The surface this binder covered on its target, an endolysin, was built from several helices and the loops beside them, with exposed leucines and a tryptophan set among polar and charged side chains. All the structures and binding effects described here were computed, not measured.

Target sequence: MMQISSNGITRLKREEGERLKAYSDSRGIPTIGVGHTGKVDGNSVASGMTITAEKSSELLKEDLQWVEDAISSLVRVPLNQNQYDALCSLIFNIGKSAFAGSTVLRQLNLKNYQAAADAFLLWKKAGKDPDILLPRRRRERALFLS

Starting sequence of the 88-residue minibinder: QRYSNDEEGGIYEPKDPAEPALVYIDIFLEYIQKRQTKNIRLLIKVLKNEGLFDEAIKQAQKQLDSGKVSEERARLLIEMLRILKANQ

A model of the two together, with the target as the first chain:
Amino acid sequence: MMQISSNGITRLKREEGERLKAYSDSRGIPTIGVGHTGKVDGNSVASGMTITAEKSSELLKEDLQWVEDAISSLVRVPLNQNQYDALCSLIFNIGKSAFAGSTVLRQLNLKNYQAAADAFLLWKKAGKDPDILLPRRRRERALFLS
Amino acid sequence: QRYSNDEEGGIYEPKDPAEPALVYIDIFLEYIQKRQTKNIRLLIKVLKNEGLFDEAIKQAQKQLDSGKVSEERARLLIEMLRILKANQ
């Protein structure tokens, strides 16, 4: 079975941001690593907790399991590693439900890889900013096509 | 980079056909500028399959008629419209 590459992990950390010391996100949720809110070695994330970069990568790989499961269940065509890593980054950001109904998936399952890559750019809006995610989508599209 | 589908506005694929048409116009113009003929043919099929073909023509014509685009973009839009109308 395919899994995200180490390059894919590195890229995703850059897109999402990584913090090795626990913090509260904008909703007050204790968070560490790359958006991780689950347990760390059996302990809930709490103020003062720290992790290594290696542990952060380990947690991210665990937290990507639902993303990789979504790809395995929804994508019915061959993917190379760069395409796989790009999809991981997109799905981690937009969610499984959004991906399942997306033009990206629809075109991908027709083996229209260029059209699938182009459709990443549709996912550019967040909150009140119509284009805030467009630079990220362009980087993901470039990876998919490389 | 803290975004989720649960926030106001969320992360959405556009639902108003004008919004995706505008995204595809920019891609189409890039393909024309780079002379990527195979990708142009594919994009025409995508526009038809996604029900965006007529909307793309409409929005491209609107940009051209506005008089607010650069001379270079105007030339690309004219070529795009010629190509799309030939494929109706």

At the outset, the binder's second helix laid Val23, Tyr24 and Ile27 across the patch around target Leu121 and Leu122, while its Tyr31 hydrogen-bonded to target Gln114 and Asp118. A binder loop carrying Ile11 and Glu13 covered target Trp123, and Glu50 on the third helix paired with target Arg106. Each round began from the best design so far, which I call the baseline.

Round 1 changed Ile11 to Thr in that loop, and predicted binding was about unchanged. Isoleucine had rested against target Asn93, Ile94, Trp123 and Leu133, whereas the smaller, more polar threonine only grazed target Lys125. The binder also shifted, which may have compensated for the lost packing. Ile11 stayed in the baseline.

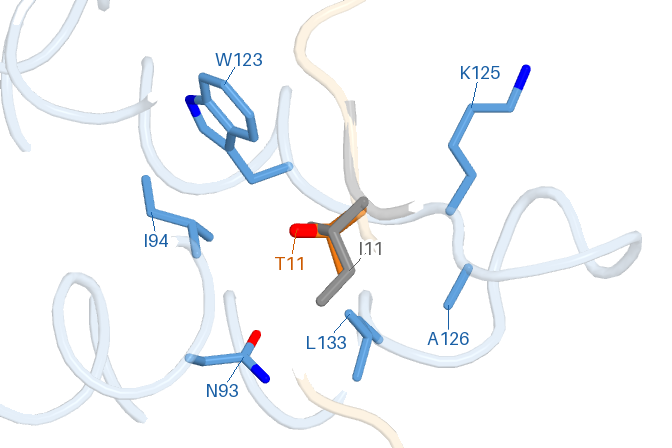
Ile11 to Thr, with the old side chain gray, the new one orange, and target residues including Asn93, Ile94, Trp123 and Leu133 blue. Only one of the repeated predictions is pictured each time, with dashes for its possible hydrogen bonds; some don't hold up in repeat predictions, and the text doesn't count them.

In round 2, the Val46 to Phe variant, altered in the third helix, had a stronger modelled bond with the target than the baseline did. Valine had scarcely reached target Gln107 and Ala115, but phenylalanine settled against both and against target Thr103. The larger ring probably filled space that valine left open. The binder moved and its Ile11 lost contact with target Asn93, but Phe46 was carried forward.

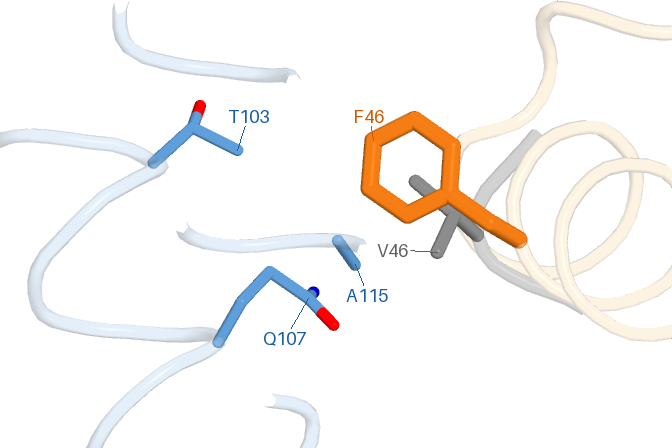
Val46 to Phe beside target Thr103, Gln107 and Ala115.

For round 3, Glu7 to Leu in the first helix, the prediction was greatly impaired binding. Glutamate had brushed target Arg27, and in a shifted pose leucine brushed target Gly127 instead. Such faint contacts hardly explain so large a drop, although trading an acid near an arginine for a greasy side chain may have contributed. Glu7 was kept.

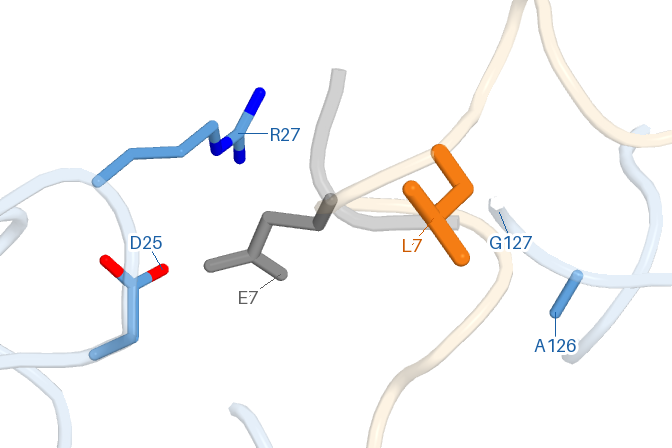
Glu7 to Leu with target Asp25, Arg27, Ala126 and Gly127.

Round 4 took loop residue Glu13 to Ile, which was predicted to make the design bind far worse. In this baseline the glutamate had no stable partner on the target, yet with isoleucine the binder could no longer be placed reliably. No lost contact accounts for that; possibly a branched, nonpolar residue suited the loop poorly. The replacement was dropped.

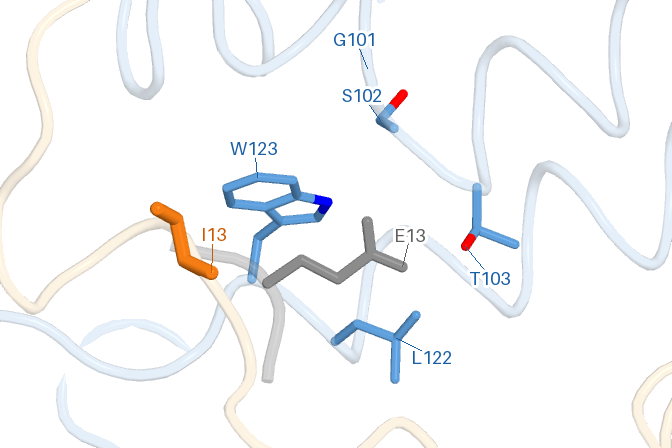
Glu13 to Ile, laid onto the earlier design's pose, near target Ser102, Thr103, Leu122 and Trp123.

Round 5 combined Tyr3 to Asn in the opening loop with Ser4 to Arg and Glu8 to Asp in the first helix, leaving a stronger predicted binder. Tyr3 had skimmed target Asn93, and after a shift in pose Asn3 lay lightly along target Phe92 through Gly95. Arg4 just reached target Asn93, where serine had held nothing, and Asp8 gave up glutamate's faint touch on target Gly127. These marginal contacts single out no cause, and all three replacements entered the baseline together.

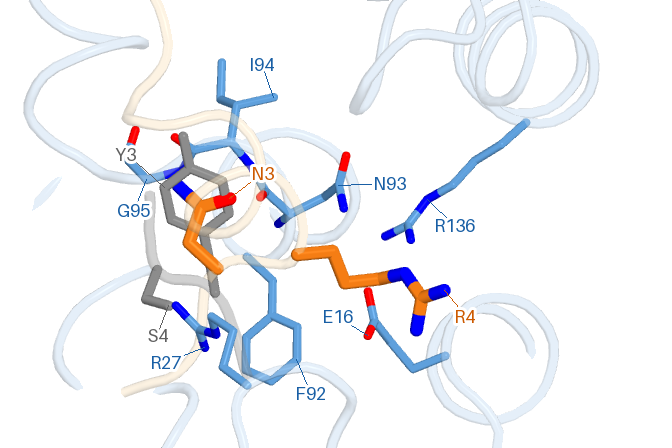
Tyr3 to Asn and Ser4 to Arg, with target residues including Glu16, Phe92, Asn93, Ile94 and Gly95.

After Glu55 to Lys in round 6, computed binding was essentially unchanged. Neither side chain engaged the target from this site in the fourth helix, which probably explains why a charge reversal was tolerated. The pose did adjust: binder Pro17 met target Trp123, binder Ala18 met target Lys124 and formed a backbone hydrogen bond with target Leu122, and binder Gln1 lost its packing against target Trp66. The baseline stood.

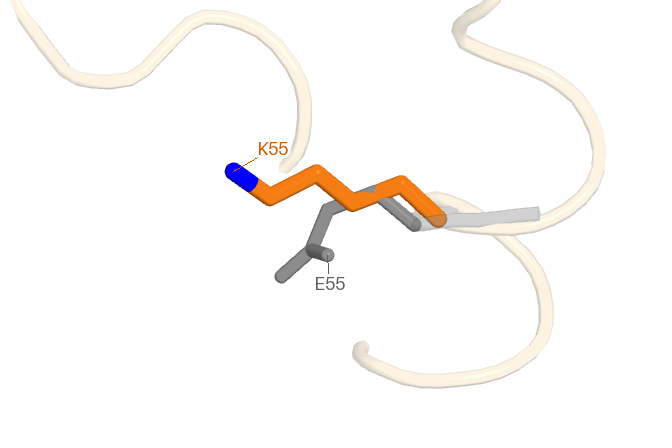
Glu55 to Lys, with no target residue close enough to draw.

In round 7, the Ile27 to Leu variant was predicted to hold the target about as strongly as the baseline. From the second helix, both isomers lay against target Asp118 and Leu121, suggesting that the exact branching mattered little. As the binder shifted, its Arg4, Pro17 and Ala18 gained contacts, while its Gln1 lost packing and its Glu30 lost a salt bridge to target Arg141. Ile27 was retained.

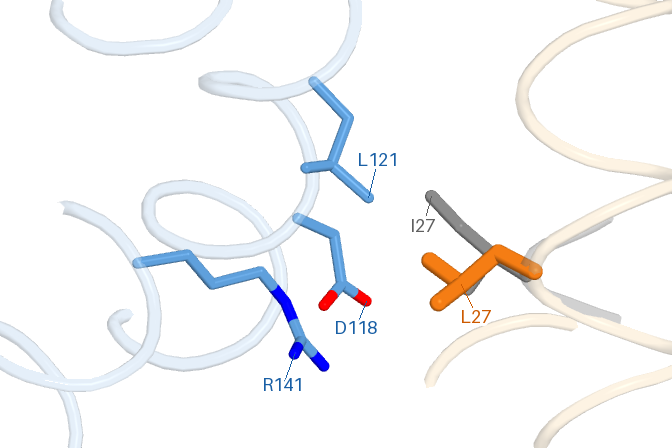
Ile27 to Leu beside target Asp118, Leu121 and Arg141.

The prediction for round 8, Glu30 to Arg in the second helix, was severely impaired binding. Glutamate had formed the salt bridge with target Arg141, and the arginine variant had no dependable placement. Since that bridge had vanished in round 7 without a net penalty, the likelier problem was putting a positive charge opposite another one. Glu30 stayed.

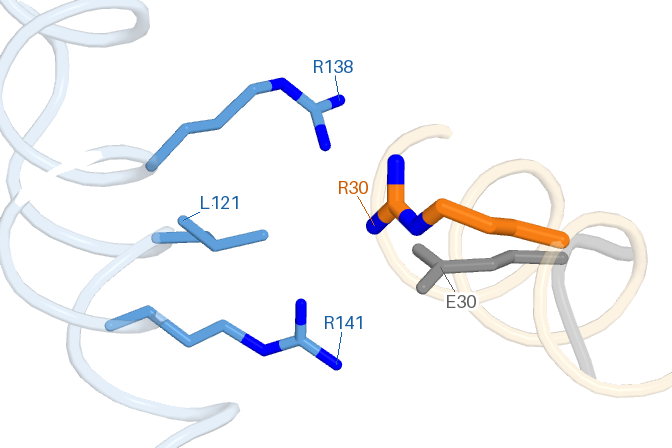
Glu30 to Arg, laid onto the earlier design's pose, with target Leu121, Arg138 and Arg141.

Round 9 changed Asp8 to Asn in the first helix, and the design was expected to bind much as before. Aspartate had made no lasting contact, and its neutral counterpart only flanked target Gly127. The negative charge here seemed dispensable, but with nothing gained the baseline kept Asp8.

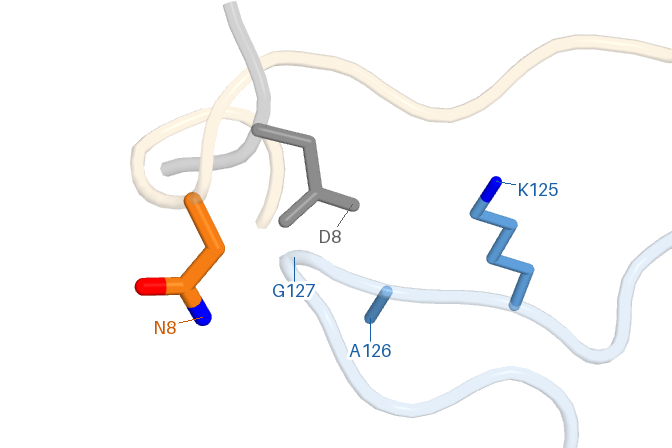
Asp8 to Asn near target Lys125, Ala126 and Gly127.

Round 10 brought Gln1 to Trp, Asn5 to Leu and Glu13 to Leu, leaving a far weaker predicted binder. At the binder's tip, Gln1 had hydrogen-bonded to and leaned on target Trp66. Asn5, in the first helix, had lightly touched target Asn93 and Ile94, as loop residue Glu13 had target Ser102, Thr103 and Trp123. With all three made hydrophobic, no trustworthy pose emerged. The result echoed round 4, but the blame cannot be pinned on position 13 alone. None was kept.

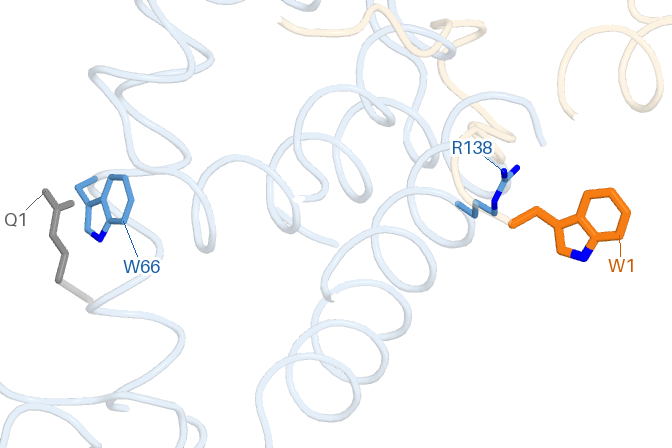
Gln1 to Trp, laid onto the earlier design's pose, with target Trp66 and Arg138.

After Pro20 to Ile in round 11, predicted binding improved. Both residues made only glancing contact with target Leu122 from the second helix, so direct packing does not explain the gain. Elsewhere, binder Glu13 settled against target Thr103 and binder Gln1 came off target Trp66. Removing proline's backbone constraint may have helped the helix and the preceding loop seat themselves. Ile20 joined the baseline.

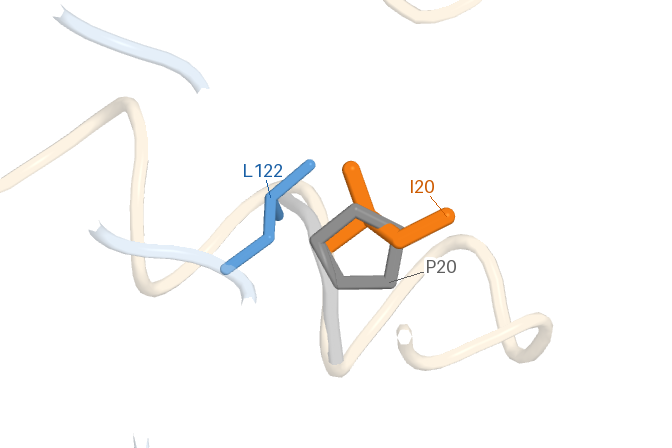
Pro20 to Ile beside target Leu122.

In round 12, the variant with Asn3 to Phe, Arg4 to Ser and Ile20 to Pro had a weaker modelled bond than the baseline. Phe3 found target Leu133 in place of asparagine's loose contacts with target Ile94, Gly95 and Lys96. Ser4, however, lost the salt bridge that Arg4 by now made with target Glu16, while Pro20 still only grazed target Leu122. Binder Asn5 and Ile11 lost packing too. Breaking the bridge and undoing round 11 were both plausible costs, and the set was discarded.

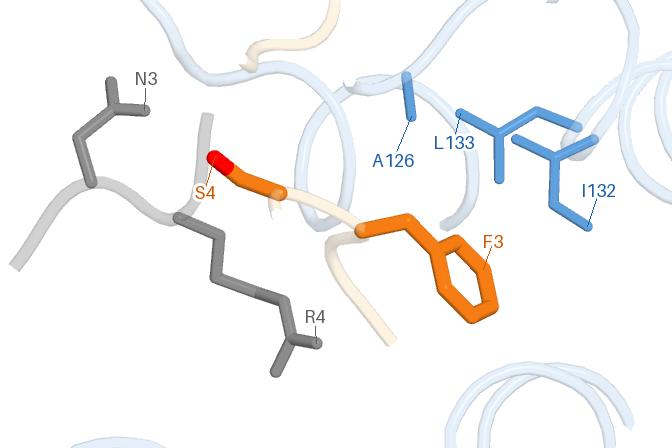
Asn3 to Phe and Arg4 to Ser, with the old binder laid onto the new pose, near target Ala126, Ile132 and Leu133.

For round 13, Lys45 to Ala, the calculation returned practically unaltered binding. Although it sat next to binder Phe46 in the third helix, neither lysine nor alanine had a steady hold on the target. Consecutive helical residues point in different directions, so one can matter while its neighbour does little. Lys45 remained.

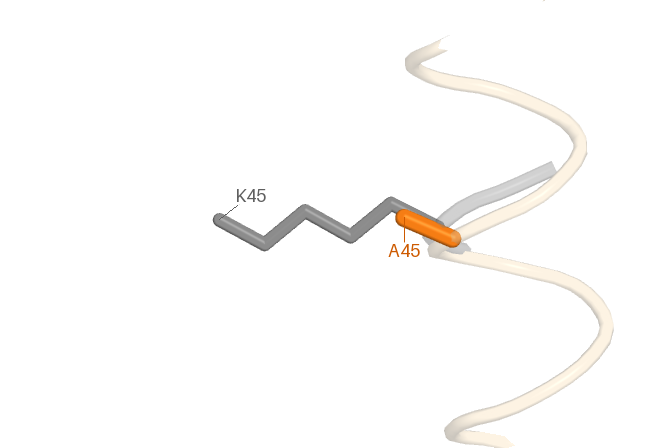
Lys45 to Ala, with no target residue near enough to appear.

Round 14 turned loop residue Pro14 to Tyr, which was predicted to make the design bind worse. Proline had rested on target Leu122. Tyrosine made a backbone hydrogen bond with that leucine, lay against target Lys124 and Lys125, and hydrogen-bonded to the backbone of target Pro130. Binder Tyr12 also engaged target Lys125, but the pose shifted and binder Asn5 lost its hold on target Ile94. The new contacts apparently did not repay that rearrangement or the loss of proline's rigidity, and Pro14 stayed.

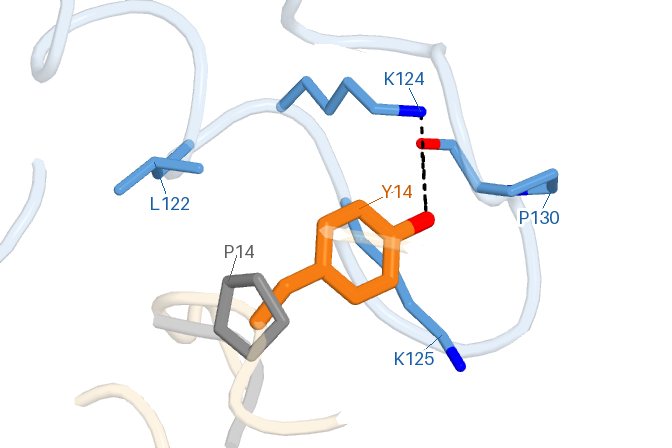
Pro14 to Tyr with target Leu122, Lys124, Lys125 and Pro130.

Round 15 combined Glu13 to Asp, Phe46 to Leu and Glu50 to Ala, leaving a weaker binder by prediction. In the loop, Glu13 had been hydrogen-bonding to target Thr103 and Trp123, whereas the shorter aspartate merely lay against the tryptophan. On the third helix, Leu46 hardly reached target Gln107 and Ala115 and missed Thr103, and Ala50 could not form the salt bridge to target Arg106. Binder Ile11 and Tyr12 gained some contacts while Asn5 and Tyr31 lost others. Any of the shortened side chains could have been responsible, and none was adopted.

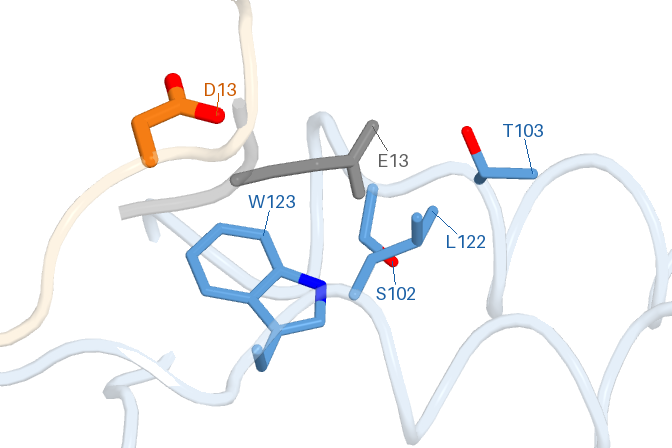
Glu13 to Asp near target Ser102, Thr103, Leu122 and Trp123.

After Asn3 to Phe alone in round 16, computed binding was about the same. This loop position swapped light contacts with target Ile94, Gly95 and Lys96 for equally light ones with target Glu16 and Asn93, and binder Tyr12 picked up target Lys125. That suggests the loss in round 12 involved position 4, position 20 or both. The baseline kept Asn3.

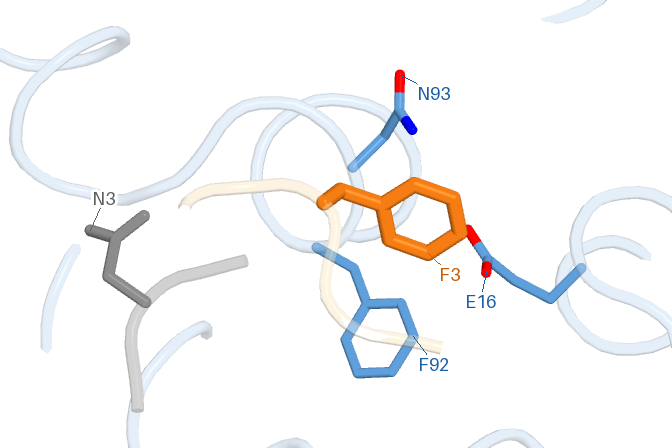
Asn3 to Phe, with the old binder laid onto the new pose, near target Glu16, Phe92 and Asn93.

In round 17, the Glu13 to Lys variant was modelled as binding about as strongly as the baseline. Lysine lost the hydrogen bonds to target Thr103 and Trp123 but still lay along target Leu122 and Trp123. Its loop neighbour Tyr12 gained a backbone hydrogen bond to target Lys125 and packing there and at Ala126, perhaps offsetting losses that extended to binder Ile11 and Tyr31. Taken with the isoleucine, leucine and aspartate variants, this hints that a long side chain with a polar tip mattered more than the sign of its charge. Glu13 was retained.

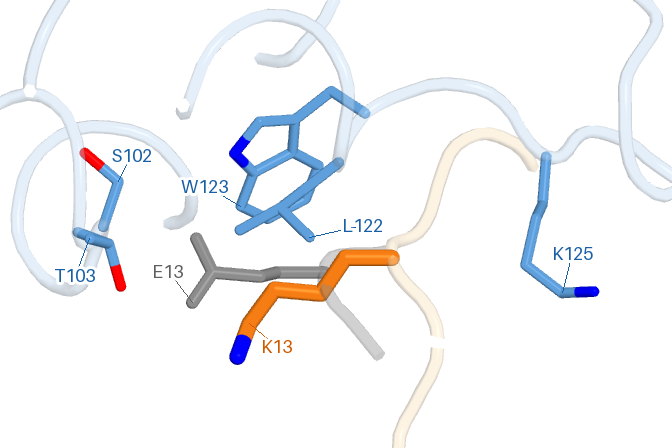
Glu13 to Lys with target Ser102, Thr103, Leu122, Trp123 and Lys125.

The prediction for round 18, Glu7 to Asp in the first helix, was largely unaltered binding. The shorter acid lost the faint contact with target Arg27, binder Asn5 let go of target Ile94, and binder Ile11 left target Asn93. Set beside round 3, this suggests that polarity or negative charge at position 7 counted for more than touching the arginine. The baseline did not change.

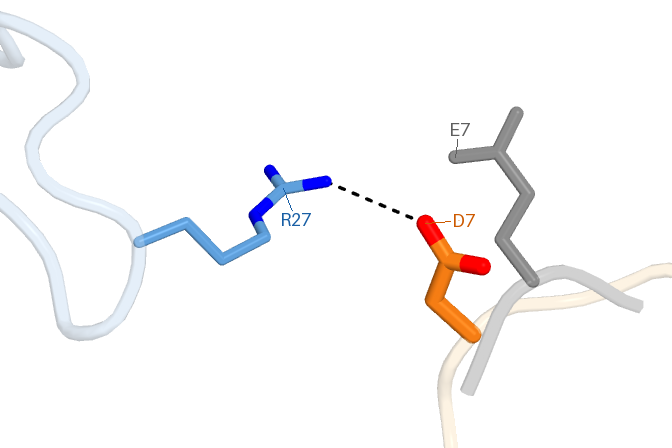
Glu7 to Asp with target Arg27.

Round 19 changed loop residue Ile11 to Phe, leaving a roughly equal predicted binder. The ring kept isoleucine's contacts with target Asn93, Trp123 and Leu133 and added target Ile94, but binder Asn5 lost both its packing and its hydrogen bond there. One contact seems simply to have been exchanged for another, and Ile11 stayed.

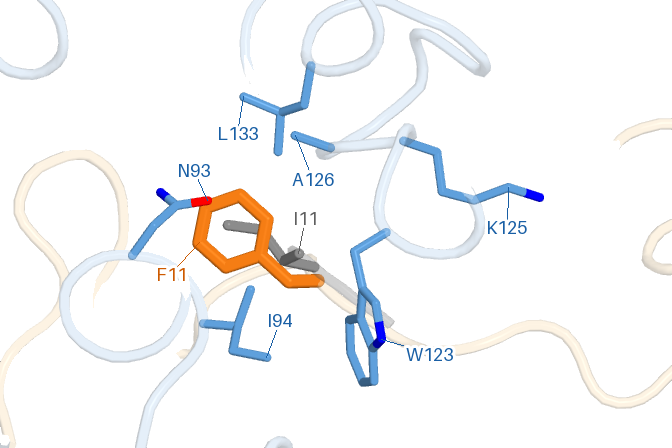
Ile11 to Phe among target residues including Asn93, Ile94, Trp123 and Leu133.

The best design overall was the one from round 11, carrying Tyr3 to Asn, Ser4 to Arg, Glu8 to Asp, Pro20 to Ile and Val46 to Phe. It was predicted to bind far better than the start, with a confidently modelled interface.

Final sequence: QRNRNDEDGGIYEPKDPAEIALVYIDIFLEYIQKRQTKNIRLLIKFLKNEGLFDEAIKQAQKQLDSGKVSEERARLLIEMLRILKANQ

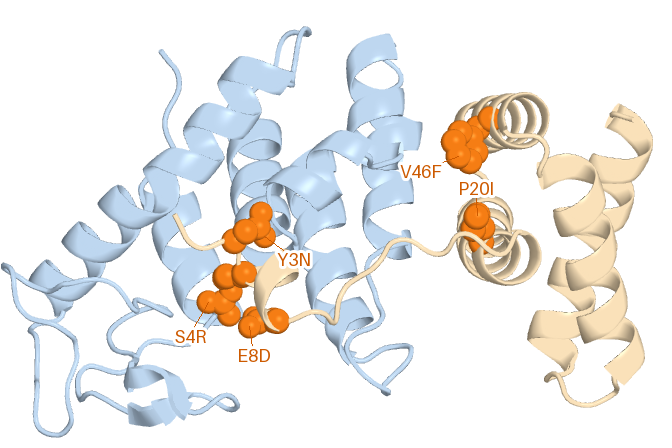
The whole final complex, with the target pale blue, the binder pale orange and the side chains that differ from the start as orange spheres.

For this target, the predictions favored a hydrophobic centre bordered by matching polar groups. Binder Pro14, Val23, Tyr24 and Ile27 covered the patch at target Leu121 and Leu122, and binder Tyr31 hydrogen-bonded to target Gln114, Asp118 and Arg141, although positions 23, 24 and 31 were never varied. The clearest single gains came from a large aromatic at binder position 46, reaching target Thr103, Gln107 and Ala115, and from isoleucine rather than proline at position 20.

Around that centre, the favored design paired binder Glu30 with target Arg141, binder Glu50 with target Arg106 and binder Arg4 with target Glu16, though the last two were only changed alongside other residues. On the binder, position 13 did best with a long, charged side chain and position 7 with an acid, while positions 3, 8, 11, 27, 45 and 55 tolerated the single replacements tried. The predictions argued against arginine at 30, aliphatic side chains at 7 or 13, and tyrosine in place of Pro14, despite the extra contacts it made.